# Fitting a nanobody to PTS cellobiose transporter subunit IIB

A protein surface that mixes greasy side chains with polar groups poses a double problem. Covering nonpolar atoms is generally favorable, but every polar group stripped of water needs a new hydrogen-bond partner. The site considered here, made of helices and loops on PTS cellobiose transporter subunit IIB from Lactobacillales, is such a mixture.

Target sequence: MKRALIICAGGMSSSLIAKKTTDYLQGKGKDIELDATSQSQGAKMIEKDEFDLYLVSPQTKMYFSSLEKAANKKGKPIVNIPPQAYVPIPMGIEKMAKLVENNI

Starting nanobody (VHH): QVQLQESGGGLVQPGGSLRLSCAASGFQFMGRPHYWVRQAPEKGLEWVSTIIQDSYQTYYKDSVKGRFTVSRDNAKNTLYLQMNSLKPEDAAQYYCAAATETPGKRWVYRGQGTQVTVSS

Structure prediction before any mutation:
Amino acid sequence: MKRALIICAGGMSSSLIAKKTTDYLQGKGKDIELDATSQSQGAKMIEKDEFDLYLVSPQTKMYFSSLEKAANKKGKPIVNIPPQAYVPIPMGIEKMAKLVENNI
Amino acid sequence: QVQLQESGGGLVQPGGSLRLSCAASGFQFMGRPHYWVRQAPEKGLEWVSTIIQDSYQTYYKDSVKGRFTVSRDNAKNTLYLQMNSLKPEDAAQYYCAAATETPGKRWVYRGQGTQVTVSS
Repeated sequence: MKRALIICAGGMSSSLIAKKTTDYLQGKGKDIELDATSQSQGAKMIEKDEFDLYLVSPQTKMYFSSLEKAANKKGKPIVNIPPQAYVPIPMGIEKMAKLVENNI
Repeated sequence: QVQLQESGGGLVQPGGSLRLSCAASGFQFMGRPHYWVRQAPEKGLEWVSTIIQDSYQTYYKDSVKGRFTVSRDNAKNTLYLQMNSLKPEDAAQYYCAAATETPGKRWVYRGQGTQVTVSS
């Protein structure tokens, strides 16, 4: 099982997108799970080294550089989520899933 | 019962303006992300804009940035999309959408849409 972590401002969108994207990927037979955490916990979670990919939400993009440093120390990929992939409707979930598959 | 009802569409010439409204009921409007999406004939749904908590974080598809403005009135439970400098490629059925986290219920709601037609 590969695991990806969304680093976000918190709240409803990130948990919902993580769940819907996980369901979508597993429905296609992909062994991938998404989870979400807040920006304030981002570096700590990267340090634990329990994920294979980090994804930075649009509203936390300003923290990308610091999170990238932490991910690079662990040799793990980290990417920004474009706003169109951060929409919990089928179109957005498909884009999010593609982003995950292309980078994990 | 969750309801979203779009209005304000119509026929406009290129360069014209329209203001779309989305009246919401049956769920807690405040504190939720809201979205505008659109669908042209024979195309899939296309994301247009997002407005997140307290109306100070807005995001736009690149091709509409600077021309469209999303806003919300929490007292009226209403989402708005001001569309200026409309182009033929903006013609589509426009939908507002909102997410809920109620288990066993629809997690994303969308109204029936309102048609925007741009013709010279």

All structures and binding outcomes here are predictions, with no affinity measurements behind them. Each mutant is built from and compared with the best design so far, called the incumbent. Numbering runs sequentially along each chain rather than by an antibody scheme, and residues belong to the nanobody unless marked as the target's. The first incumbent is the starting design, which has no reliable placement on the target.

## Y35K

In silico, the Y35K mutant's predicted affinity declines relative to the incumbent. The change trades an aromatic ring in CDR1 for a flexible, positively charged chain. Neither version has a trustworthy pose, so no particular contact explains the decline. Tyr35 stays.

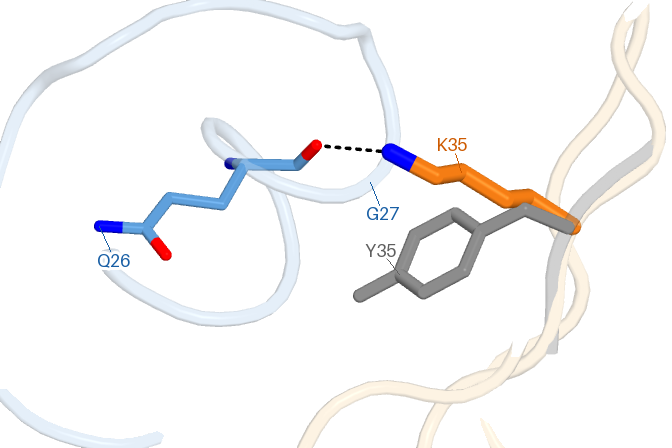
Y35K with the old binder laid onto the new pose, showing the old side chain in gray, the new one in orange and target Gln26 and Gly27 in blue. Dashes in these pictures mark polar contacts in a single prediction; only those that persist from model to model count as bonds in the text.

## E101K

What E101K produces is weaker predicted binding. It turns a negative charge in CDR3 into a positive one, but with both placements uncertain, the loss cannot be tied to any target residue. Glu101 is kept.

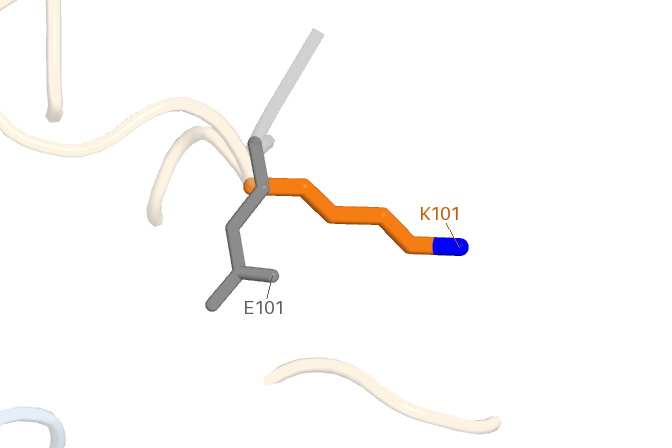
E101K with the old binder laid onto the new pose, with no target residue near enough to draw.

## Y35D/I52Y/Y59T

According to the structural model, Y35D/I52Y/Y59T decreases binding. CDR1 exchanges a ring for an acid, while CDR2 gains a ring at position 52 and loses one at 59. The pose remains unsettled, so contacts offer no explanation, and all three changes are dropped.

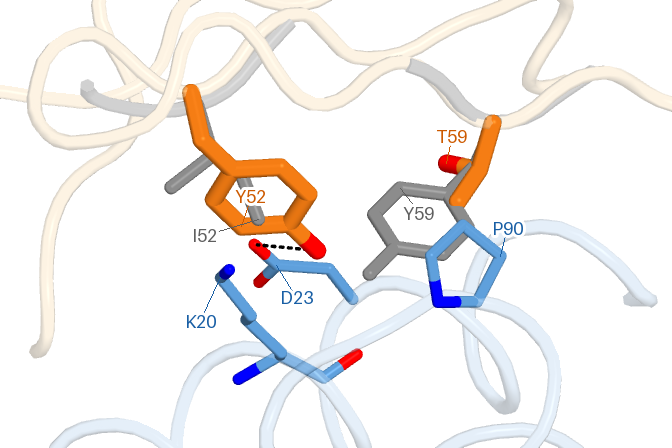
Y59T and I52Y with the old binder laid onto the new pose, beside target Lys20, Asp23 and Pro90.

## R32M/P33N/T50I/Q57Y

The computed affinity of R32M/P33N/T50I/Q57Y falls below the incumbent's. CDR1 loses a charge and a rigid proline, and CDR2 becomes more hydrophobic. There is still no dependable interface to interpret, and the starting design stands.

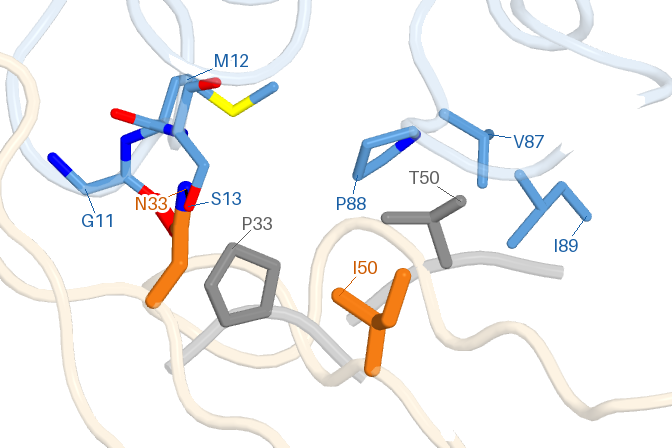
P33N and T50I with target Gly11, Met12, Ser13, Val87, Pro88 and Ile89.

## I52F

What I52F brings is tighter predicted binding. The nanobody now has a credible pose, with Phe52 in CDR2 resting against target Pro58, Gln59 and Tyr86. A flat ring plausibly covers the proline and tyrosine better than branched isoleucine can. Tyrosine at this position appeared earlier in a poorer mutant, but its companion changes prevent a fair comparison. I52F becomes the incumbent.

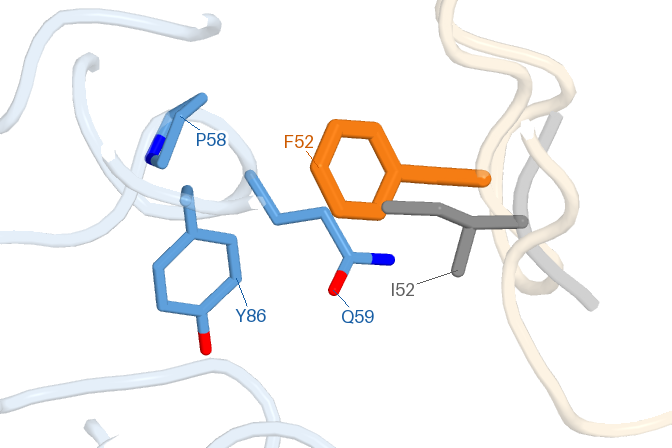
I52F with target Pro58, Gln59 and Tyr86.

## R106F

According to the model, R106F leaves binding essentially unaffected. Arg106 in CDR3 lies against target Leu16, and phenylalanine keeps that contact while reaching target Met12. The ring looks well matched to these nonpolar neighbors, yet an added contact need not bring a net gain. The incumbent retains Arg106.

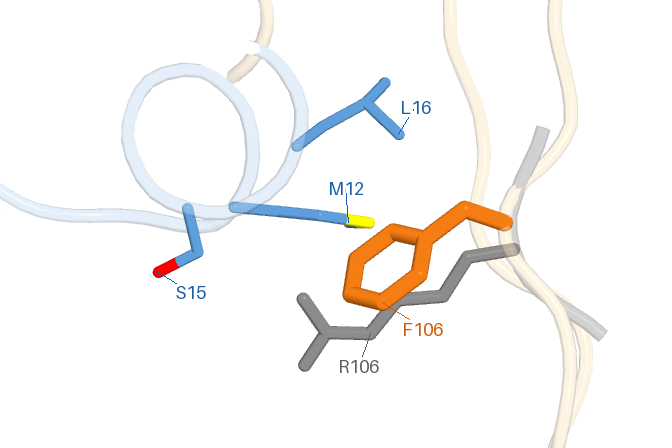
R106F with target Met12, Ser15 and Leu16.

## P33R

In silico, the P33R mutant's predicted affinity drops far below the incumbent's. Pro33 in CDR1 sits against target Ser13, and with arginine the whole placement becomes uncertain. A long, charged side chain may be hard to accommodate at this spot. The change is discarded.

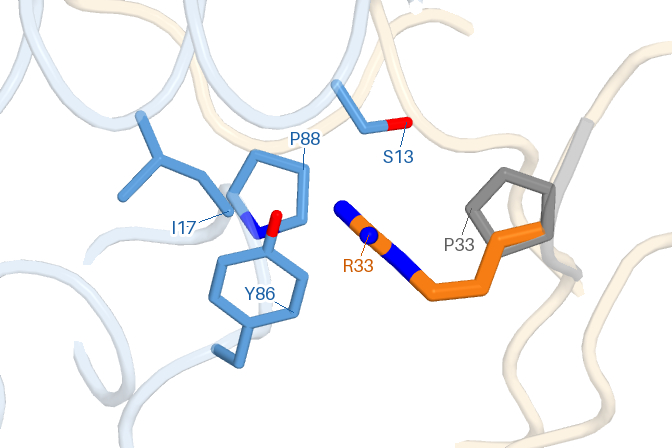
P33R laid onto the earlier design's pose, with target Ser13, Ile17, Tyr86 and Pro88.

## T50W/Q57T/V108I

What T50W/Q57T/V108I produces is much weaker modelled binding. In the incumbent, Thr50 grazes target Val87, Gln57 hydrogen-bonds to the backbone of target Gln59, and Val108 meets target Pro88. The mutant has no reliable pose. Tryptophan may crowd the interface, or threonine may be too short to keep the bond, but the effects cannot be separated. None is kept.

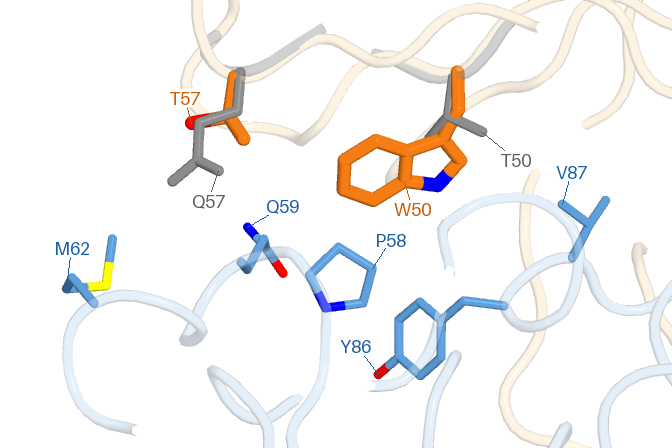
T50W and Q57T laid onto the earlier design's pose, with target Pro58, Gln59, Met62, Tyr86 and Val87.

## Y35M/F52M/D54H/A99Y

The structural model has Y35M/F52M/D54H/A99Y sharply decreasing binding. Flexible methionines replace both Tyr35, which covers target Val87 and Pro88, and Phe52, which covers target Pro58, Gln59 and Tyr86. Asp54 and Ala99, only lightly in contact, give way to larger residues. Losing the two rings could explain why no convincing pose remains, though the added bulk may contribute. The incumbent holds.

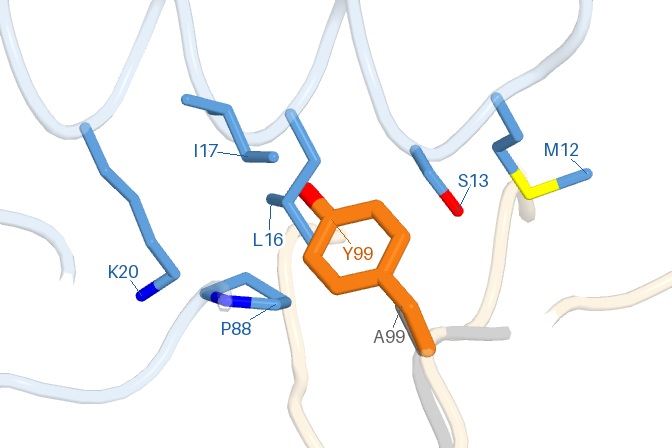
A99Y laid onto the earlier design's pose, with target Met12, Ser13, Leu16 and Pro88 among its neighbors.

## Q57D

The Q57D mutant's computed affinity is on par with the incumbent's. Gln57 in CDR2 bonds to the backbone of target Gln59, and the shorter aspartate still touches and hydrogen-bonds to that residue. Elsewhere, Pro33 loses its contact with target Ser13. One polar arrangement seems about as good as the other, and Gln57 stays.

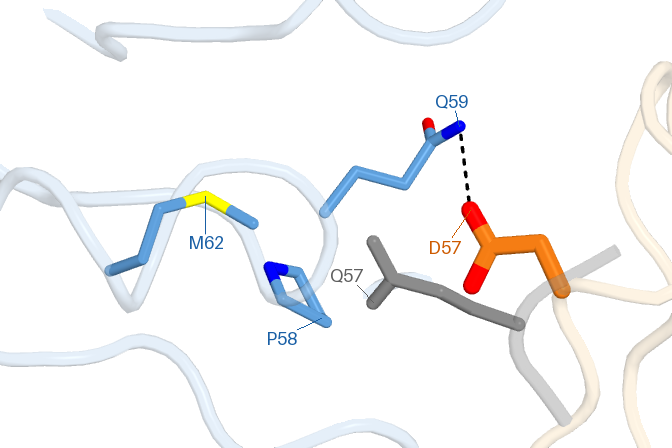
Q57D with target Pro58, Gln59 and Met62.

## V108F

What V108F yields is stronger predicted binding. Val108 in CDR3 touches target Pro88, whereas phenylalanine reaches target Ile89. Neighboring Trp107 also gains contacts with target Lys20, Ile89 and Pro90. The benefit probably comes from covering more of this nonpolar loop, partly through a residue that is itself unchanged. V108F joins I52F in the incumbent.

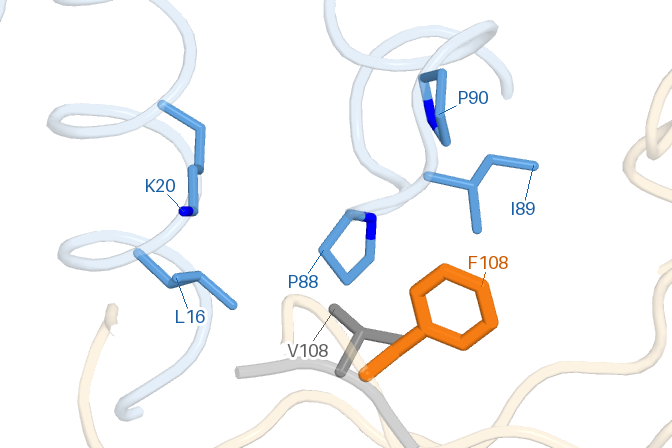
V108F with target Leu16, Lys20, Pro88, Ile89 and Pro90.

## F52N/Y59R/A99D

According to the model, F52N/Y59R/A99D greatly reduces binding. Along with the Phe52 ring it removes Tyr59, which lies against target Pro58 and Pro83 and bonds to the former's backbone. It also puts an acid where Ala99 meets target Ser13 and Pro88. The placement becomes doubtful, perhaps because polar and charged groups are costly to bury against prolines. The mutant is set aside.

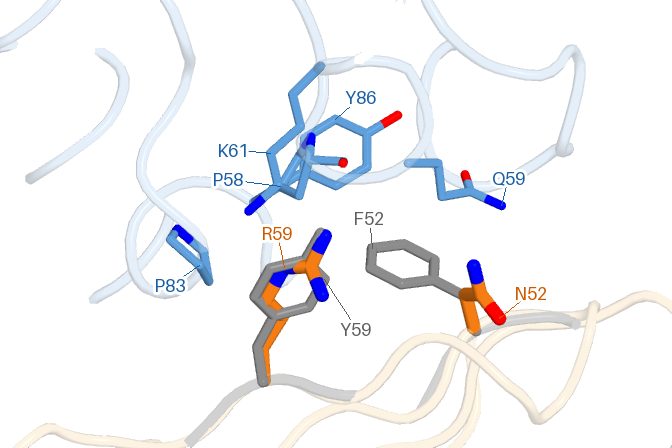
Y59R and F52N laid onto the earlier design's pose, with target Pro58, Gln59, Lys61, Pro83 and Tyr86.

## F29V/A99I/R106F

In silico, the predicted affinity of F29V/A99I/R106F improves over the incumbent's. Ala99 touches target Ser13 and Pro88, while the larger Ile99 spans target Met12, Ser13 and Leu16. Arg106 has no stable contact in this background, but Phe106 meets target Gly11, Met12 and Ser15. Position 29 makes no lasting contact either way.

Elsewhere, Tyr35 gains a hydrogen bond to target Ser13, Arg32 reaches target Met12 and Leu45 reaches target Ile89, while Glu101 and Trp107 give up some packing. Better nonpolar coverage around target Met12 and Leu16 is a reasonable explanation, although no single change can be credited and R106F alone was neutral earlier. All three are carried forward.

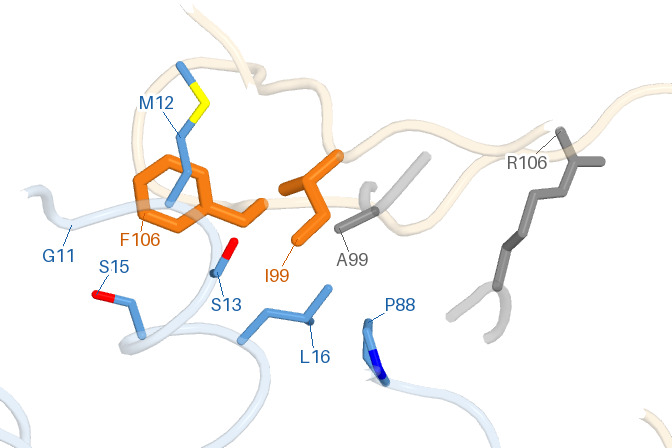
A99I and R106F with target Gly11, Met12, Ser13, Ser15, Leu16 and Pro88.

## P33A/Y35H/F106R/F108Y

What P33A/Y35H/F106R/F108Y gives is far weaker predicted binding. His35 keeps target Val87 but lacks tyrosine's contact with target Pro88 and its bond to target Ser13. Ala33 loses proline's slight contacts, and Arg32 and Ile99 let go of target Met12 as Glu101 picks it up.

Arg106 still touches target Met12 and bonds to target Ser15, and Tyr108 covers target Pro88 and Ile89 as Phe108 now does. The new hydrogen bond apparently cannot offset the losses, and the incumbent is unchanged.

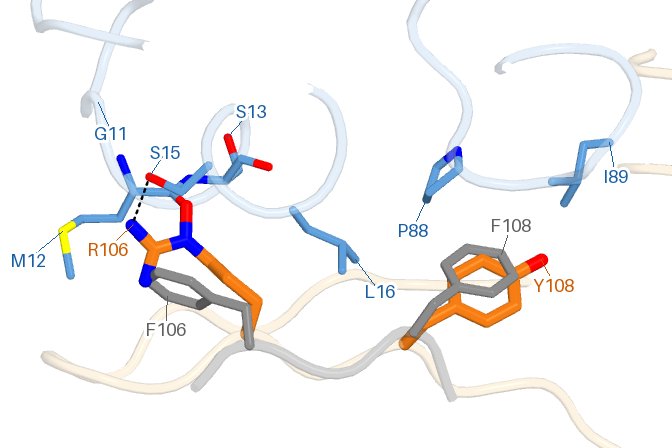
F106R and F108Y with target residues including Met12, Ser15, Pro88 and Ile89.

## R32N/P33I/Q57D/T102E

According to the structural model, R32N/P33I/Q57D/T102E increases binding. The changed residues do little directly. Asn32 loses arginine's contact with target Met12, and Asp57 only brushes target Gln59, without glutamine's backbone bond. Ile33 skims target Ser13 and Gln59, much as proline skimmed target Met12 and Ser13, and Glu102 just reaches target Met12.

Elsewhere, Tyr35 switches its hydrogen bond from target Ser13 to the backbone of target Tyr86, and Tyr59 gains one to target Lys61, while Val37 and Ile99 shed some packing. The gain may reflect a small reseating of the interface, but the contacts do not settle its cause. This mutant becomes the incumbent.

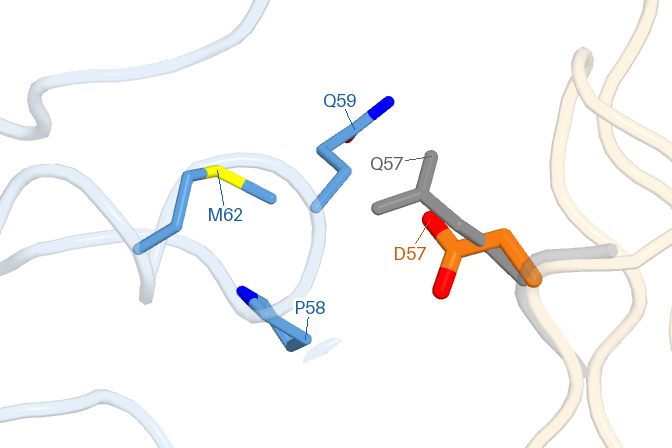
Q57D with target Pro58, Gln59 and Met62.

## I33S/Y35K/D57Q

Computed affinity for I33S/Y35K/D57Q declines steeply from the incumbent's. Ile33 and Asp57 make only glancing contacts, whereas Tyr35 both bonds to the target backbone and covers target Val87 and Pro88. The mutant cannot be placed reliably. Lysine against that nonpolar loop is the leading suspect, since Y35K alone also hurt the starting design, but it is not isolated here. The changes are dropped.

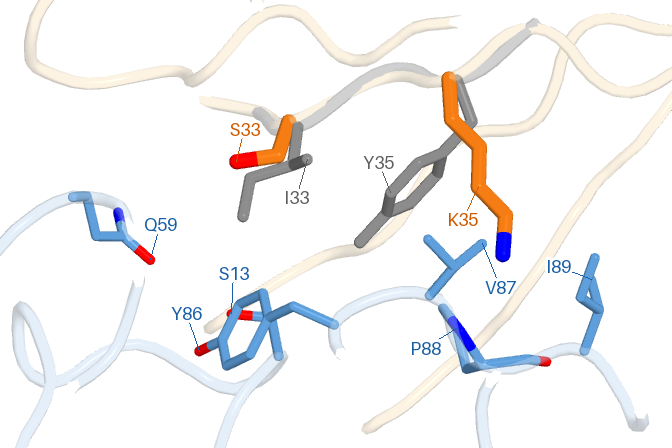
Y35K and I33S laid onto the earlier design's pose, with target Ser13, Gln59, Tyr86, Val87, Pro88 and Ile89.

## I33N/I99Y/E101W/F106Y

What I33N/I99Y/E101W/F106Y produces is much weaker modelled binding. The incumbent's Glu101 sits against target Gly11 and hydrogen-bonds to the backbone of target Met12 and Ser13, as well as to that serine's side chain. A carboxylate suits such a helix start, where backbone NH groups need acceptors. Trp101 merely leans on target Met12.

Tyr99 and Tyr106 keep their predecessors' contacts, and Asn33 adds a bond to target Ser13. However, Tyr35 and Gln53 lose their hydrogen bonds, and Leu45 leaves target Ile89. Losing the glutamate's network is a likely contributor, though the four changes act together. None is adopted.

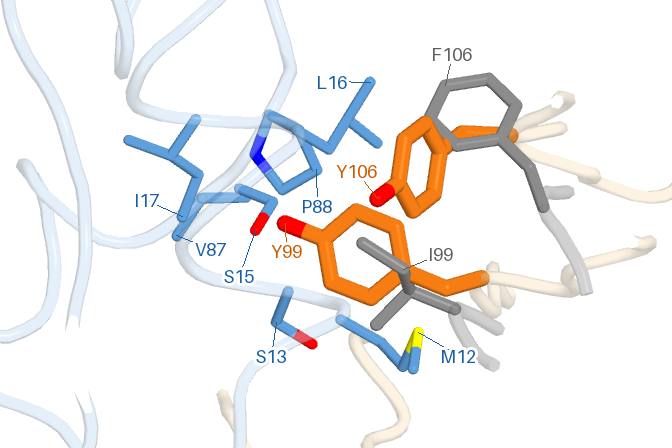
I99Y and F106Y with target residues including Met12, Ser13, Ser15 and Leu16.

## The resulting design

The best design overall is the R32N/P33I/Q57D/T102E mutant, which relative to the start carries F29V/R32N/P33I/I52F/Q57D/A99I/T102E/R106F/V108F. It is predicted to bind far better than the starting nanobody, and its interface is modelled with confidence.

Final sequence: QVQLQESGGGLVQPGGSLRLSCAASGFQVMGNIHYWVRQAPEKGLEWVSTIFQDSYDTYYKDSVKGRFTVSRDNAKNTLYLQMNSLKPEDAAQYYCAAITEEPGKFWFYRGQGTQVTVSS

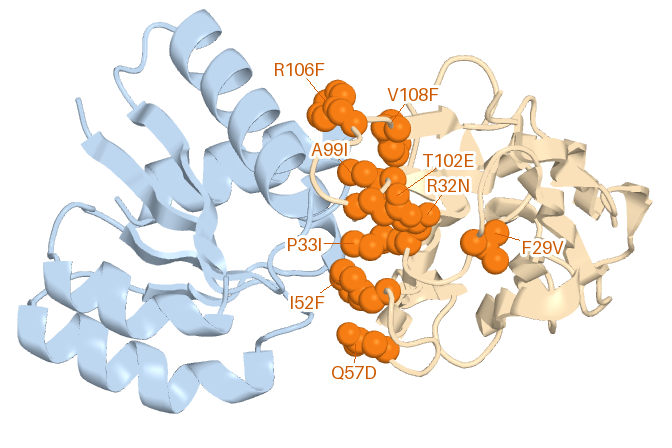
The whole final complex, with the target in pale blue, the nanobody in pale orange and side chains that differ from the start as orange spheres.

## What this target wants from a binder

The predictions favor aromatic rings over the target's proline-containing loops. Phe52 covers target Pro58, Gln59 and Tyr86, and Phe108 covers target Pro88 and Ile89. Tyrosine suits places that also offer a polar partner: Tyr35 rests on target Val87 and Pro88 while bonding to the backbone of target Tyr86, and Tyr59 rests on target Pro83 while bonding to target Lys61. Framework Leu45 and Trp47 extend the nonpolar surface, and Gln53 bonds to target Gln59.

At the helix bearing target Met12 and Leu16, the favored CDR3 supplies hydrophobic Ile99 and Phe106, supported by Thr100, with Glu101 accepting hydrogen bonds at the helix start. Position 57 is more forgiving and tolerates either glutamine or aspartate.

The predictions argue against lysine at 35 or 101 and arginine at 33. With less certainty, because the changes came in groups, they also disfavor removing the rings at 52 and 59, placing tryptophan at 50 or 101, and putting tyrosine or aspartate at 99. The favored binder covers the nonpolar patches while still giving the target's backbone its hydrogen-bond partners.